The target is a nucleotidyltransferase domain-containing protein from Comamonas.

Target sequence: MAGYCRPGGIRMNHCAILELMKSCRDAAPTFIKTLPVRPLQPEFVNLIDEARDSLVQELGAVLDSLYLYGSVPRAMAQPGKSDLDLTLVLSRPLSTPEAESLERVRSNLEAGHPEVTKIDLDIGVLEDVLNPANLHSWGYWLKHECRCIHGSDLALRFQAFQPSPAIAKAVNGDYVQILRDYMTRISQAHDEDATRRLKKEAAKKLVRATNVLRLEADRLWPESLEEYARFFSGRFPEMAEQMEFFLEHARTPSATSDVFNQRLVFFVDWMQGLQCSSASA

Starting minibinder: MDLFLSPEDRERLLRAIRRRNPSFPSEPLEDISFREGPGEPRPGEVRFRIERLPSRLRDSVLFRVRARNSDGKEIVFLILRSGDRVSFFF

Predicted complex (target, then binder):
Amino acid sequence: MAGYCRPGGIRMNHCAILELMKSCRDAAPTFIKTLPVRPLQPEFVNLIDEARDSLVQELGAVLDSLYLYGSVPRAMAQPGKSDLDLTLVLSRPLSTPEAESLERVRSNLEAGHPEVTKIDLDIGVLEDVLNPANLHSWGYWLKHECRCIHGSDLALRFQAFQPSPAIAKAVNGDYVQILRDYMTRISQAHDEDATRRLKKEAAKKLVRATNVLRLEADRLWPESLEEYARFFSGRFPEMAEQMEFFLEHARTPSATSDVFNQRLVFFVDWMQGLQCSSASA
Amino acid sequence: MDLFLSPEDRERLLRAIRRRNPSFPSEPLEDISFREGPGEPRPGEVRFRIERLPSRLRDSVLFRVRARNSDGKEIVFLILRSGDRVSFFF
Repeated sequence: MAGYCRPGGIRMNHCAILELMKSCRDAAPTFIKTLPVRPLQPEFVNLIDEARDSLVQELGAVLDSLYLYGSVPRAMAQPGKSDLDLTLVLSRPLSTPEAESLERVRSNLEAGHPEVTKIDLDIGVLEDVLNPANLHSWGYWLKHECRCIHGSDLALRFQAFQPSPAIAKAVNGDYVQILRDYMTRISQAHDEDATRRLKKEAAKKLVRATNVLRLEADRLWPESLEEYARFFSGRFPEMAEQMEFFLEHARTPSATSDVFNQRLVFFVDWMQGLQCSSASA
Repeated sequence: MDLFLSPEDRERLLRAIRRRNPSFPSEPLEDISFREGPGEPRPGEVRFRIERLPSRLRDSVLFRVRARNSDGKEIVFLILRSGDRVSFFF
């Protein structure tokens, strides 16, 4: 908005305009939102109830708390296509027999519930979850990505987080090695469905990884793949076409593996080059 | 011993390791290399030693994994593969 003037205020100087814009942006702290409270989709309610009941029965007091994450708590899951994603916080590590028993529960739930393609368990131990060194990993995760369905909600122990490069790094700082692994697996895949799944996953990771490029003063925090893409393309219009390619592939991959990987290599190299220049290497 | 992880499961594993011991990997995160095999880890490297264990579950494979960094810190955990699913227990 640099350089514009108001009608009748043509003499309003550039500094005054900038100070007004700054004042509006800094009027109150910006917090990352918690998940909205939405009714669970009816197609998943029986699975969620059965999963909670089975896990409570199997783990007893070892299960400190249980959380939904991903598409289901957002009411965005697609029956037969989406996963059930669970975070379990345990009071202590599991023994080998306990780990085997938990896998039996997970497998039985999965086999009995075709409305999901798989059931993922994200397991943490209470001591690690409450460790201050995990504030930007576990704390952020529970506060902003999870919805409690059993036990005392540990998210209540954390203040809402403000957008920061530290959180972006903790969540997506590993993007280079992860996306290079995807490139290799995509080039080696022989099954069309597996290849399509890999492309979707890699595209989602890349789109989210662009948040590591955020500035210290950025107040916006993306809450959907579309927002990640919009914020990135607004800052880097020269890359908007590349971003749109990956946003489309996060939904419906159509490019060949060679074309997909060529674009992915280009984008990752571009991000690394930008980060190196910013660090004044 | 071959332990094949999907990229998604590899990301889950790396996240779980960092959450178990935040000081374990060196910084920056994108520079960490992960290698399986004998020998001592180099700076910025995490070296895995993998041992197959008996499992009471049918059609499952259980591994004990010892991950070491160049500072001499070690994490021991279990990987349980059941069909296409992989679980990590710390």

All structures and binding outcomes here come from computation, and none has been measured.

Does the binder's R10K/E30L variant show enhanced predicted affinity over the starting design? Yes, it is enhanced, and this variant becomes the baseline for further swaps. In binder helix 1, K10 keeps the salt bridge to target D181 without the arginine's close approach to target R185, which may ease repulsion. Loop residue L30 gives up the glutamate's contact with target V176, while binder R56 gains packing against target E100. Neither swap can be credited alone.

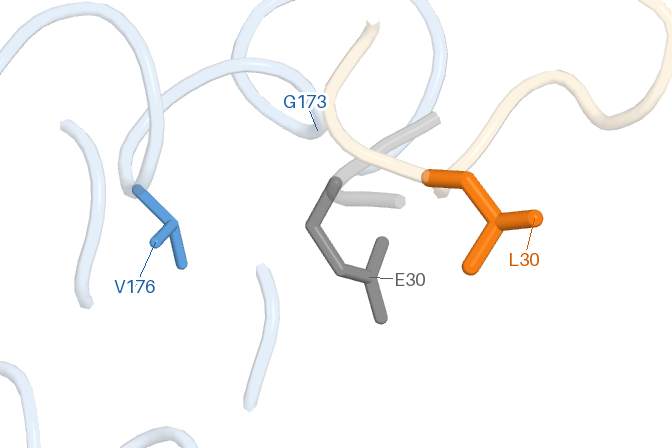
E30L is shown near target G173 and V176, with the old side chain gray, the new one orange and target residues blue. Each close-up shows one of several predicted models, with close polar atoms joined by dashes; some don't hold up in repeat predictions, and the text doesn't count them.

Does predicted binding rise after L14M/P22A? No, it falls, and the baseline stays. In helix 1, M14 rests against target D174 and Q177, whereas leucine only grazes Q177 and I178. Loop residue A22 loses most of the proline's contact with target A133. That loss, or a looser loop, may outweigh the added packing.

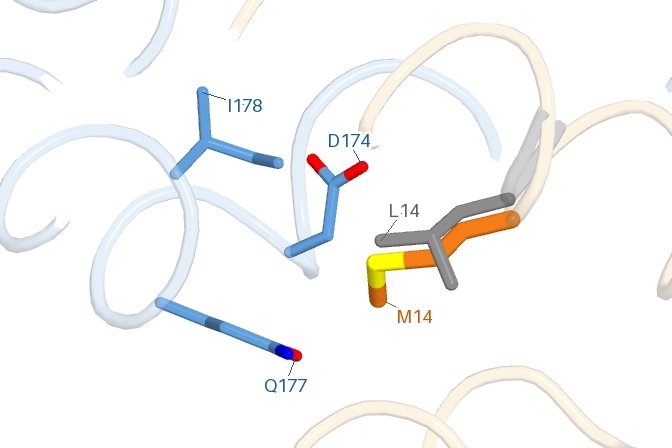
L14M is shown beside target D174, Q177 and I178.

Can the R56A/L80R variant out-bind the baseline? No, it is predicted to fall far short, with no reliable placement on the target. Alanine cannot make loop residue R56's salt bridge to target E100 or its side-chain hydrogen bonds around target P97 and S101. On strand 4, a long charged side chain replaces the leucine lying against target E103. Either swap could be responsible.

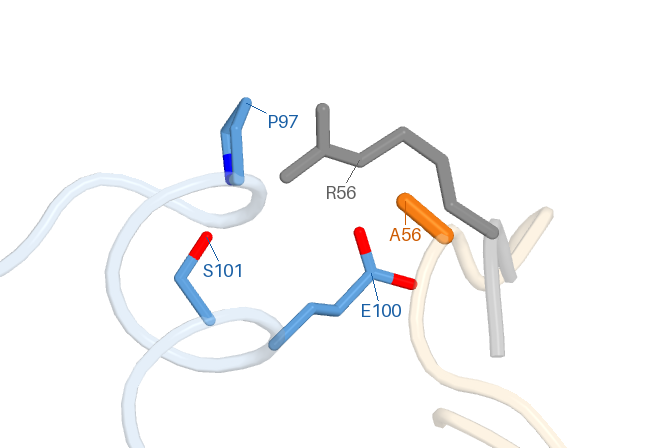
R56A is overlaid on the earlier pose, with target P97, E100 and S101.

Does E11P/L29Q/R56F enhance modelled affinity over the baseline? No, it is greatly diminished, and the bound arrangement is uncertain. Binder E11 ordinarily touches target I178 and pairs with target K205; proline removes that charge and may distort helix 1. F56 cannot reproduce the arginine's salt bridge to target E100, while loop residue L29 has no lasting target contact to lose.

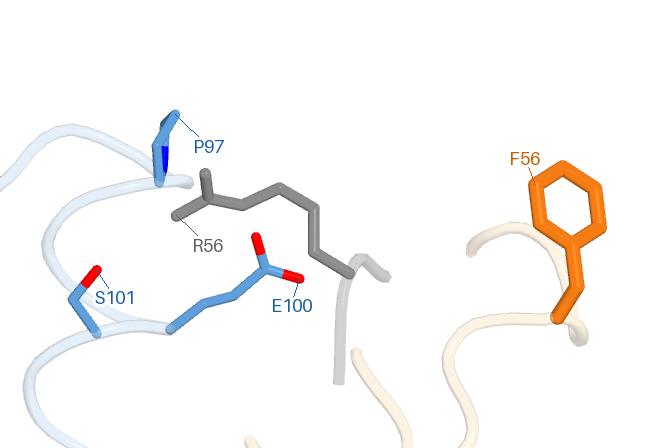
R56F is overlaid on the earlier pose, near target P97, E100 and S101.

Does computed binding rise after P7Y/D31Y? No, it falls steeply. In helix 1, P7 nestles among target D181, Y182, R185 and L198, but tyrosine retains only R185. Binder E11 also loses its salt bridge to target K205. Position 31, on strand 1, has no steady contact either way, so a plausible cause is that tyrosine is too bulky for the proline's site.

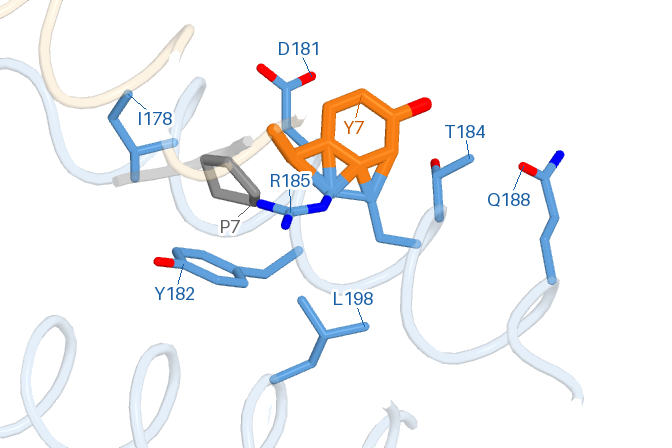
P7Y is shown with target residues including D181, Y182, R185 and L198.

Can the D31E/I32L/L57S variant out-bind the baseline? No, the prediction puts it far behind. Loop residue L57 lies against target E100, E103 and R104, whereas serine only brushes E100. Charged side chains have nonpolar stems, and losing the leucine that covers them may be costly despite new packing elsewhere. Neither swapped residue on strand 1 holds a target contact.

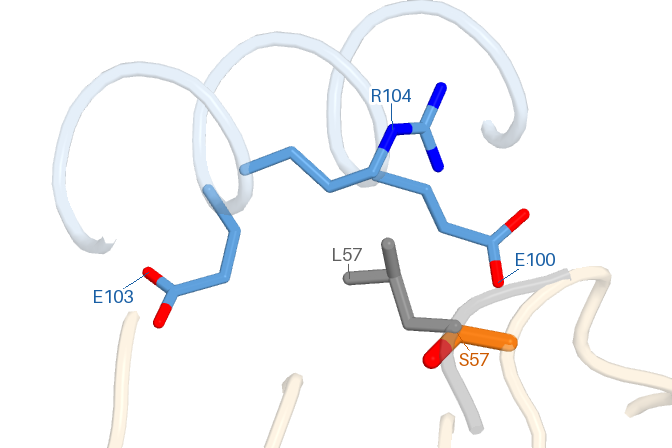
L57S is shown beside target E100, E103 and R104.

Does the E8Y/R85E/F89V variant show enhanced predicted affinity? No, it is sharply diminished, and no dependable pose emerges. In the baseline, binder E8 pairs with target K118, and R85 on strand 5 pairs with target E110. The swaps remove the first charge and reverse the second. Valine also shortens the reach of binder F89, which meets target L94, A99 and I123. Any of these changes could matter.

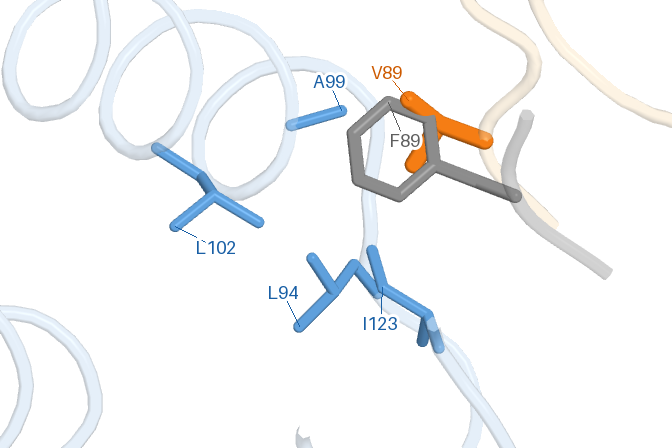
F89V is shown with target L94, A99, L102 and I123.

Does modelled binding rise after D31E/S33P/S87P? No, it drops a long way, leaving the binder's placement unresolved. Binder D31 and S33 have no stable target contacts, and S87 only skims target E103, so contacts explain little. Proline lacks the backbone hydrogen used in strand pairing, and may disrupt strands 1 and 5.

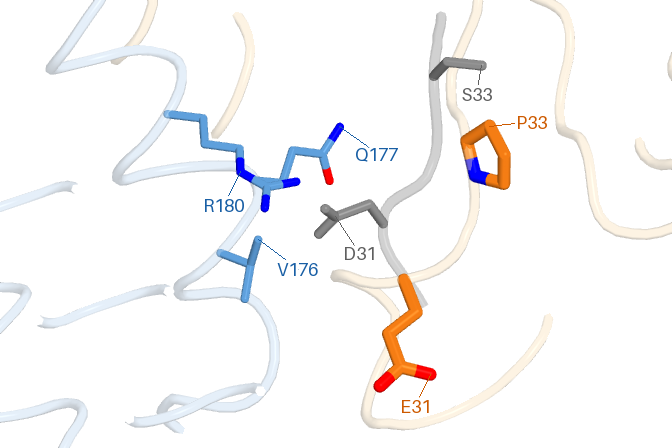
D31E/S33P is overlaid on the earlier pose, near target V176, Q177 and R180.

Can the P22K/L78I variant out-bind the baseline? No, it is computed to fall far short. Loop residue K22 preserves the contact with target A133, but I78 on strand 4 keeps little of the leucine's contact with target T96. Binder P7 loses target L198, while binder L62 and L80 gain target E100. These modest shifts do not readily explain so large a drop.

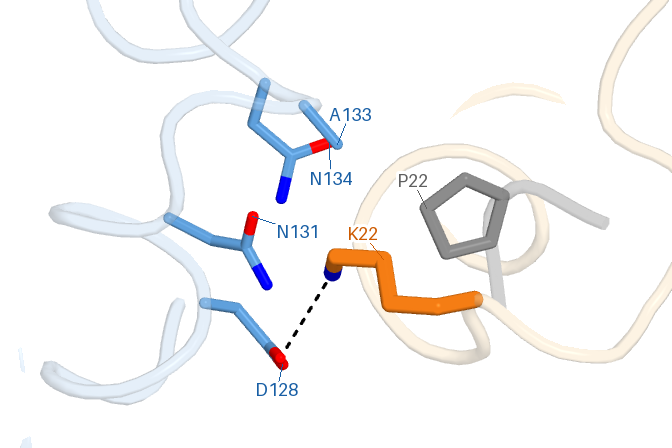
P22K is shown with the old binder overlaid on the new pose, near target D128, N131, A133 and N134.

Does E27D/G39E/L80I enhance predicted affinity over the baseline? Yes, and all three swaps carry forward into a new baseline. Loop residue D27 meets target G173, whereas E27 has no steady partner. On strand 4, I80 keeps the leucine's contact with target E103 and adds E100; loop position 39 remains unengaged. Binder K10 and R19 gain packing with target I178 and W141, respectively, and binder S87 hydrogen-bonds to target R106, though binder S82 and F89 shed some packing. The gain may reflect a better overall fit, with no single swap isolated.

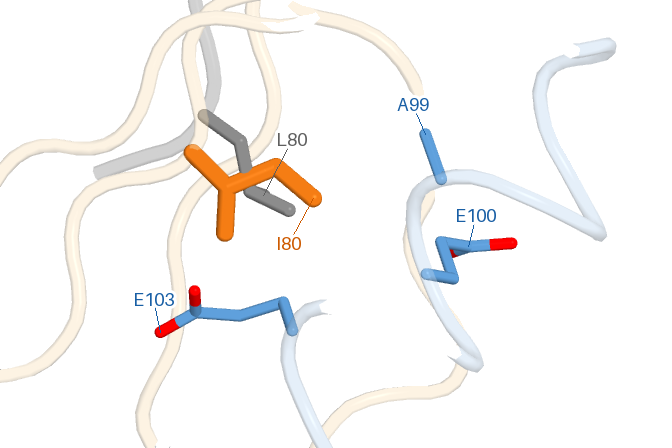
L80I is shown beside target A99, E100 and E103.

Does computed binding rise after R19Y/S87P? No, it falls heavily. In helix 1, R19 forms a salt bridge with target D122 and lies against W138 and W141. Tyrosine keeps target W138 and adds S137, but loses the bridge and W141. On strand 5, proline trades the serine's hydrogen bonds to target E103 and R106 for packing against E103. Both swaps remove polar links, a plausible cost.

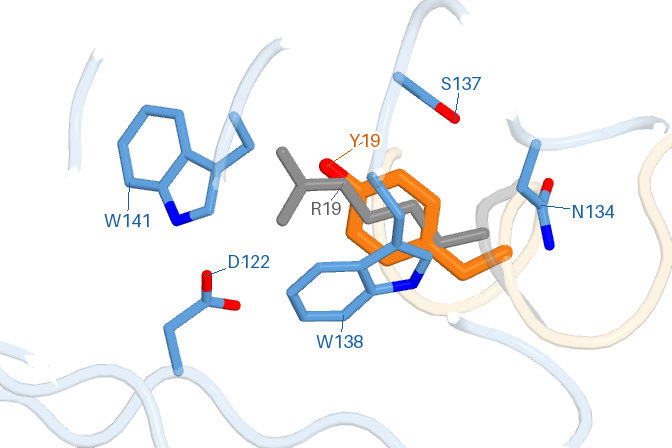
R19Y is shown with target D122, N134, S137, W138 and W141.

Can the R20Y/S82W variant out-bind the baseline? No, it is predicted to trail badly, without a trustworthy pose. Tyrosine cannot replace the salt bridge from R20 in helix 1 to target D128. On strand 4, the small S82 hydrogen-bonds to target E103, where tryptophan may not fit.

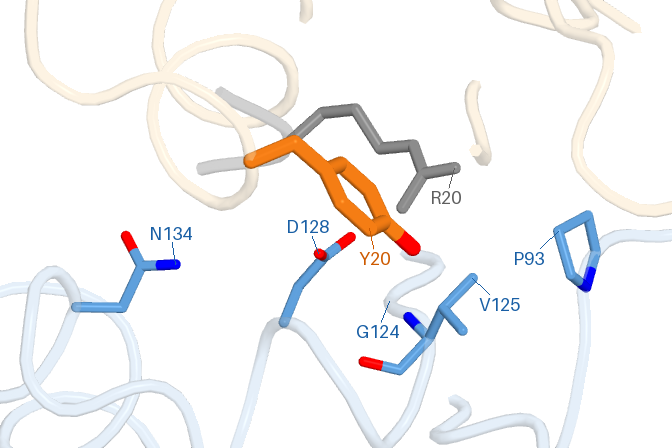
R20Y is overlaid on the earlier pose, with target residues including V125, D128 and N134.

Does the D27R/I32L/L57E variant show enhanced modelled affinity? No, it is diminished. R27 loses the aspartate's contact with target G173, and position 32 stays unengaged. E57 gains a salt bridge to target R104 but surrenders the leucine's packing against target E100 and E103. The bridge may not repay placing another negative charge near those glutamates.

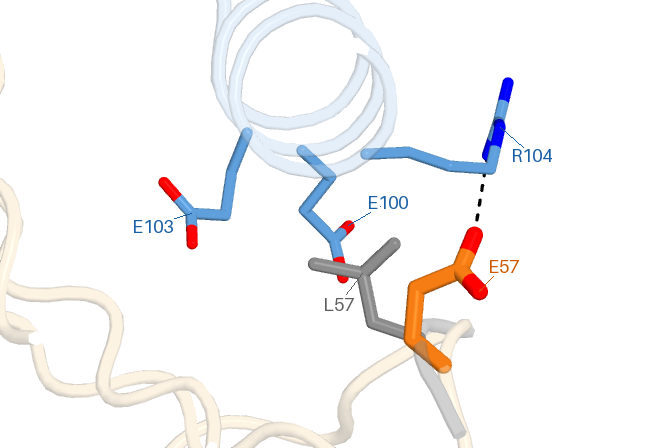
L57E is shown beside target E100, E103 and R104.

Does predicted binding rise after P7K/D27K/L57E? No, it falls sharply, and the binder shifts on the target. K7 leaves the proline's site and only grazes target T184 and Q188, while binder L5 loses its backbone hydrogen bond to target R185. K27 loses target G173, and E57 again pairs with target R104. The steeper fall than in the similar preceding variant points toward P7K, without isolating it.

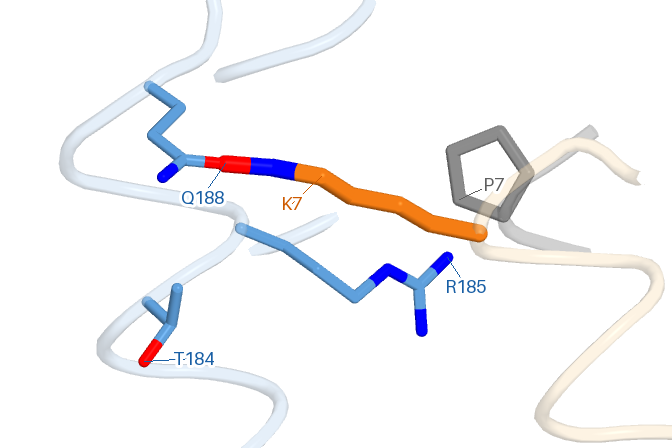
P7K is shown with the old binder overlaid on the new pose, near target T184, R185 and Q188.

The best design overall carries R10K/E27D/E30L/G39E/L80I. It is predicted to bind far better than the starting design, with a confidently modelled interface.

Final sequence: MDLFLSPEDKERLLRAIRRRNPSFPSDPLLDISFREGPEEPRPGEVRFRIERLPSRLRDSVLFRVRARNSDGKEIVFLIIRSGDRVSFFF

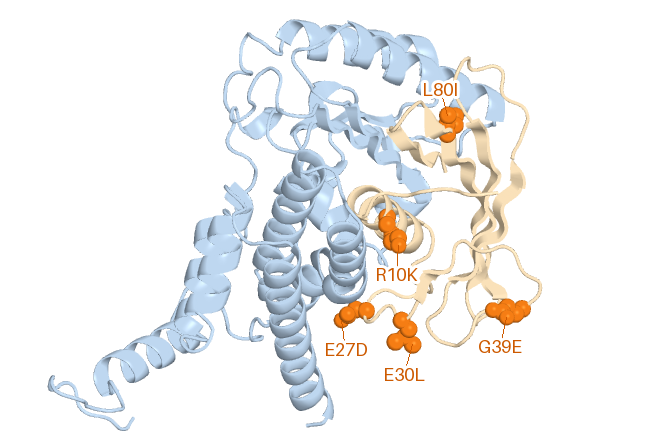
The final complex shows the target in pale blue and the binder in pale orange, with side chains changed from the start as orange spheres.

The predictions favor a binder that engages this target through helix 1, the loop around position 57, and strands 4 and 5, although grouped swaps make each position's role an inference. On the helix, they favor compact P7 against target Y182, R185 and L198, along with complementary charges: binder K10, E11, R19 and R20 opposite target D181, K205, D122 and D128, respectively. Binder D27 adds a short side chain against target G173.

Around target E100 and E103, they favor retaining binder R56, with aliphatic L57 and I80 for packing and small polar S82 and S87 for hydrogen bonds. Binder R85 supplies a positive charge for target E110, and F89 a large hydrophobic ring for target A99, L102 and I123. They disfavor new prolines within the helix or strands, bulky residues at binder positions 7 and 82, serine or glutamate at 57, and removing or reversing the charges that form these salt bridges.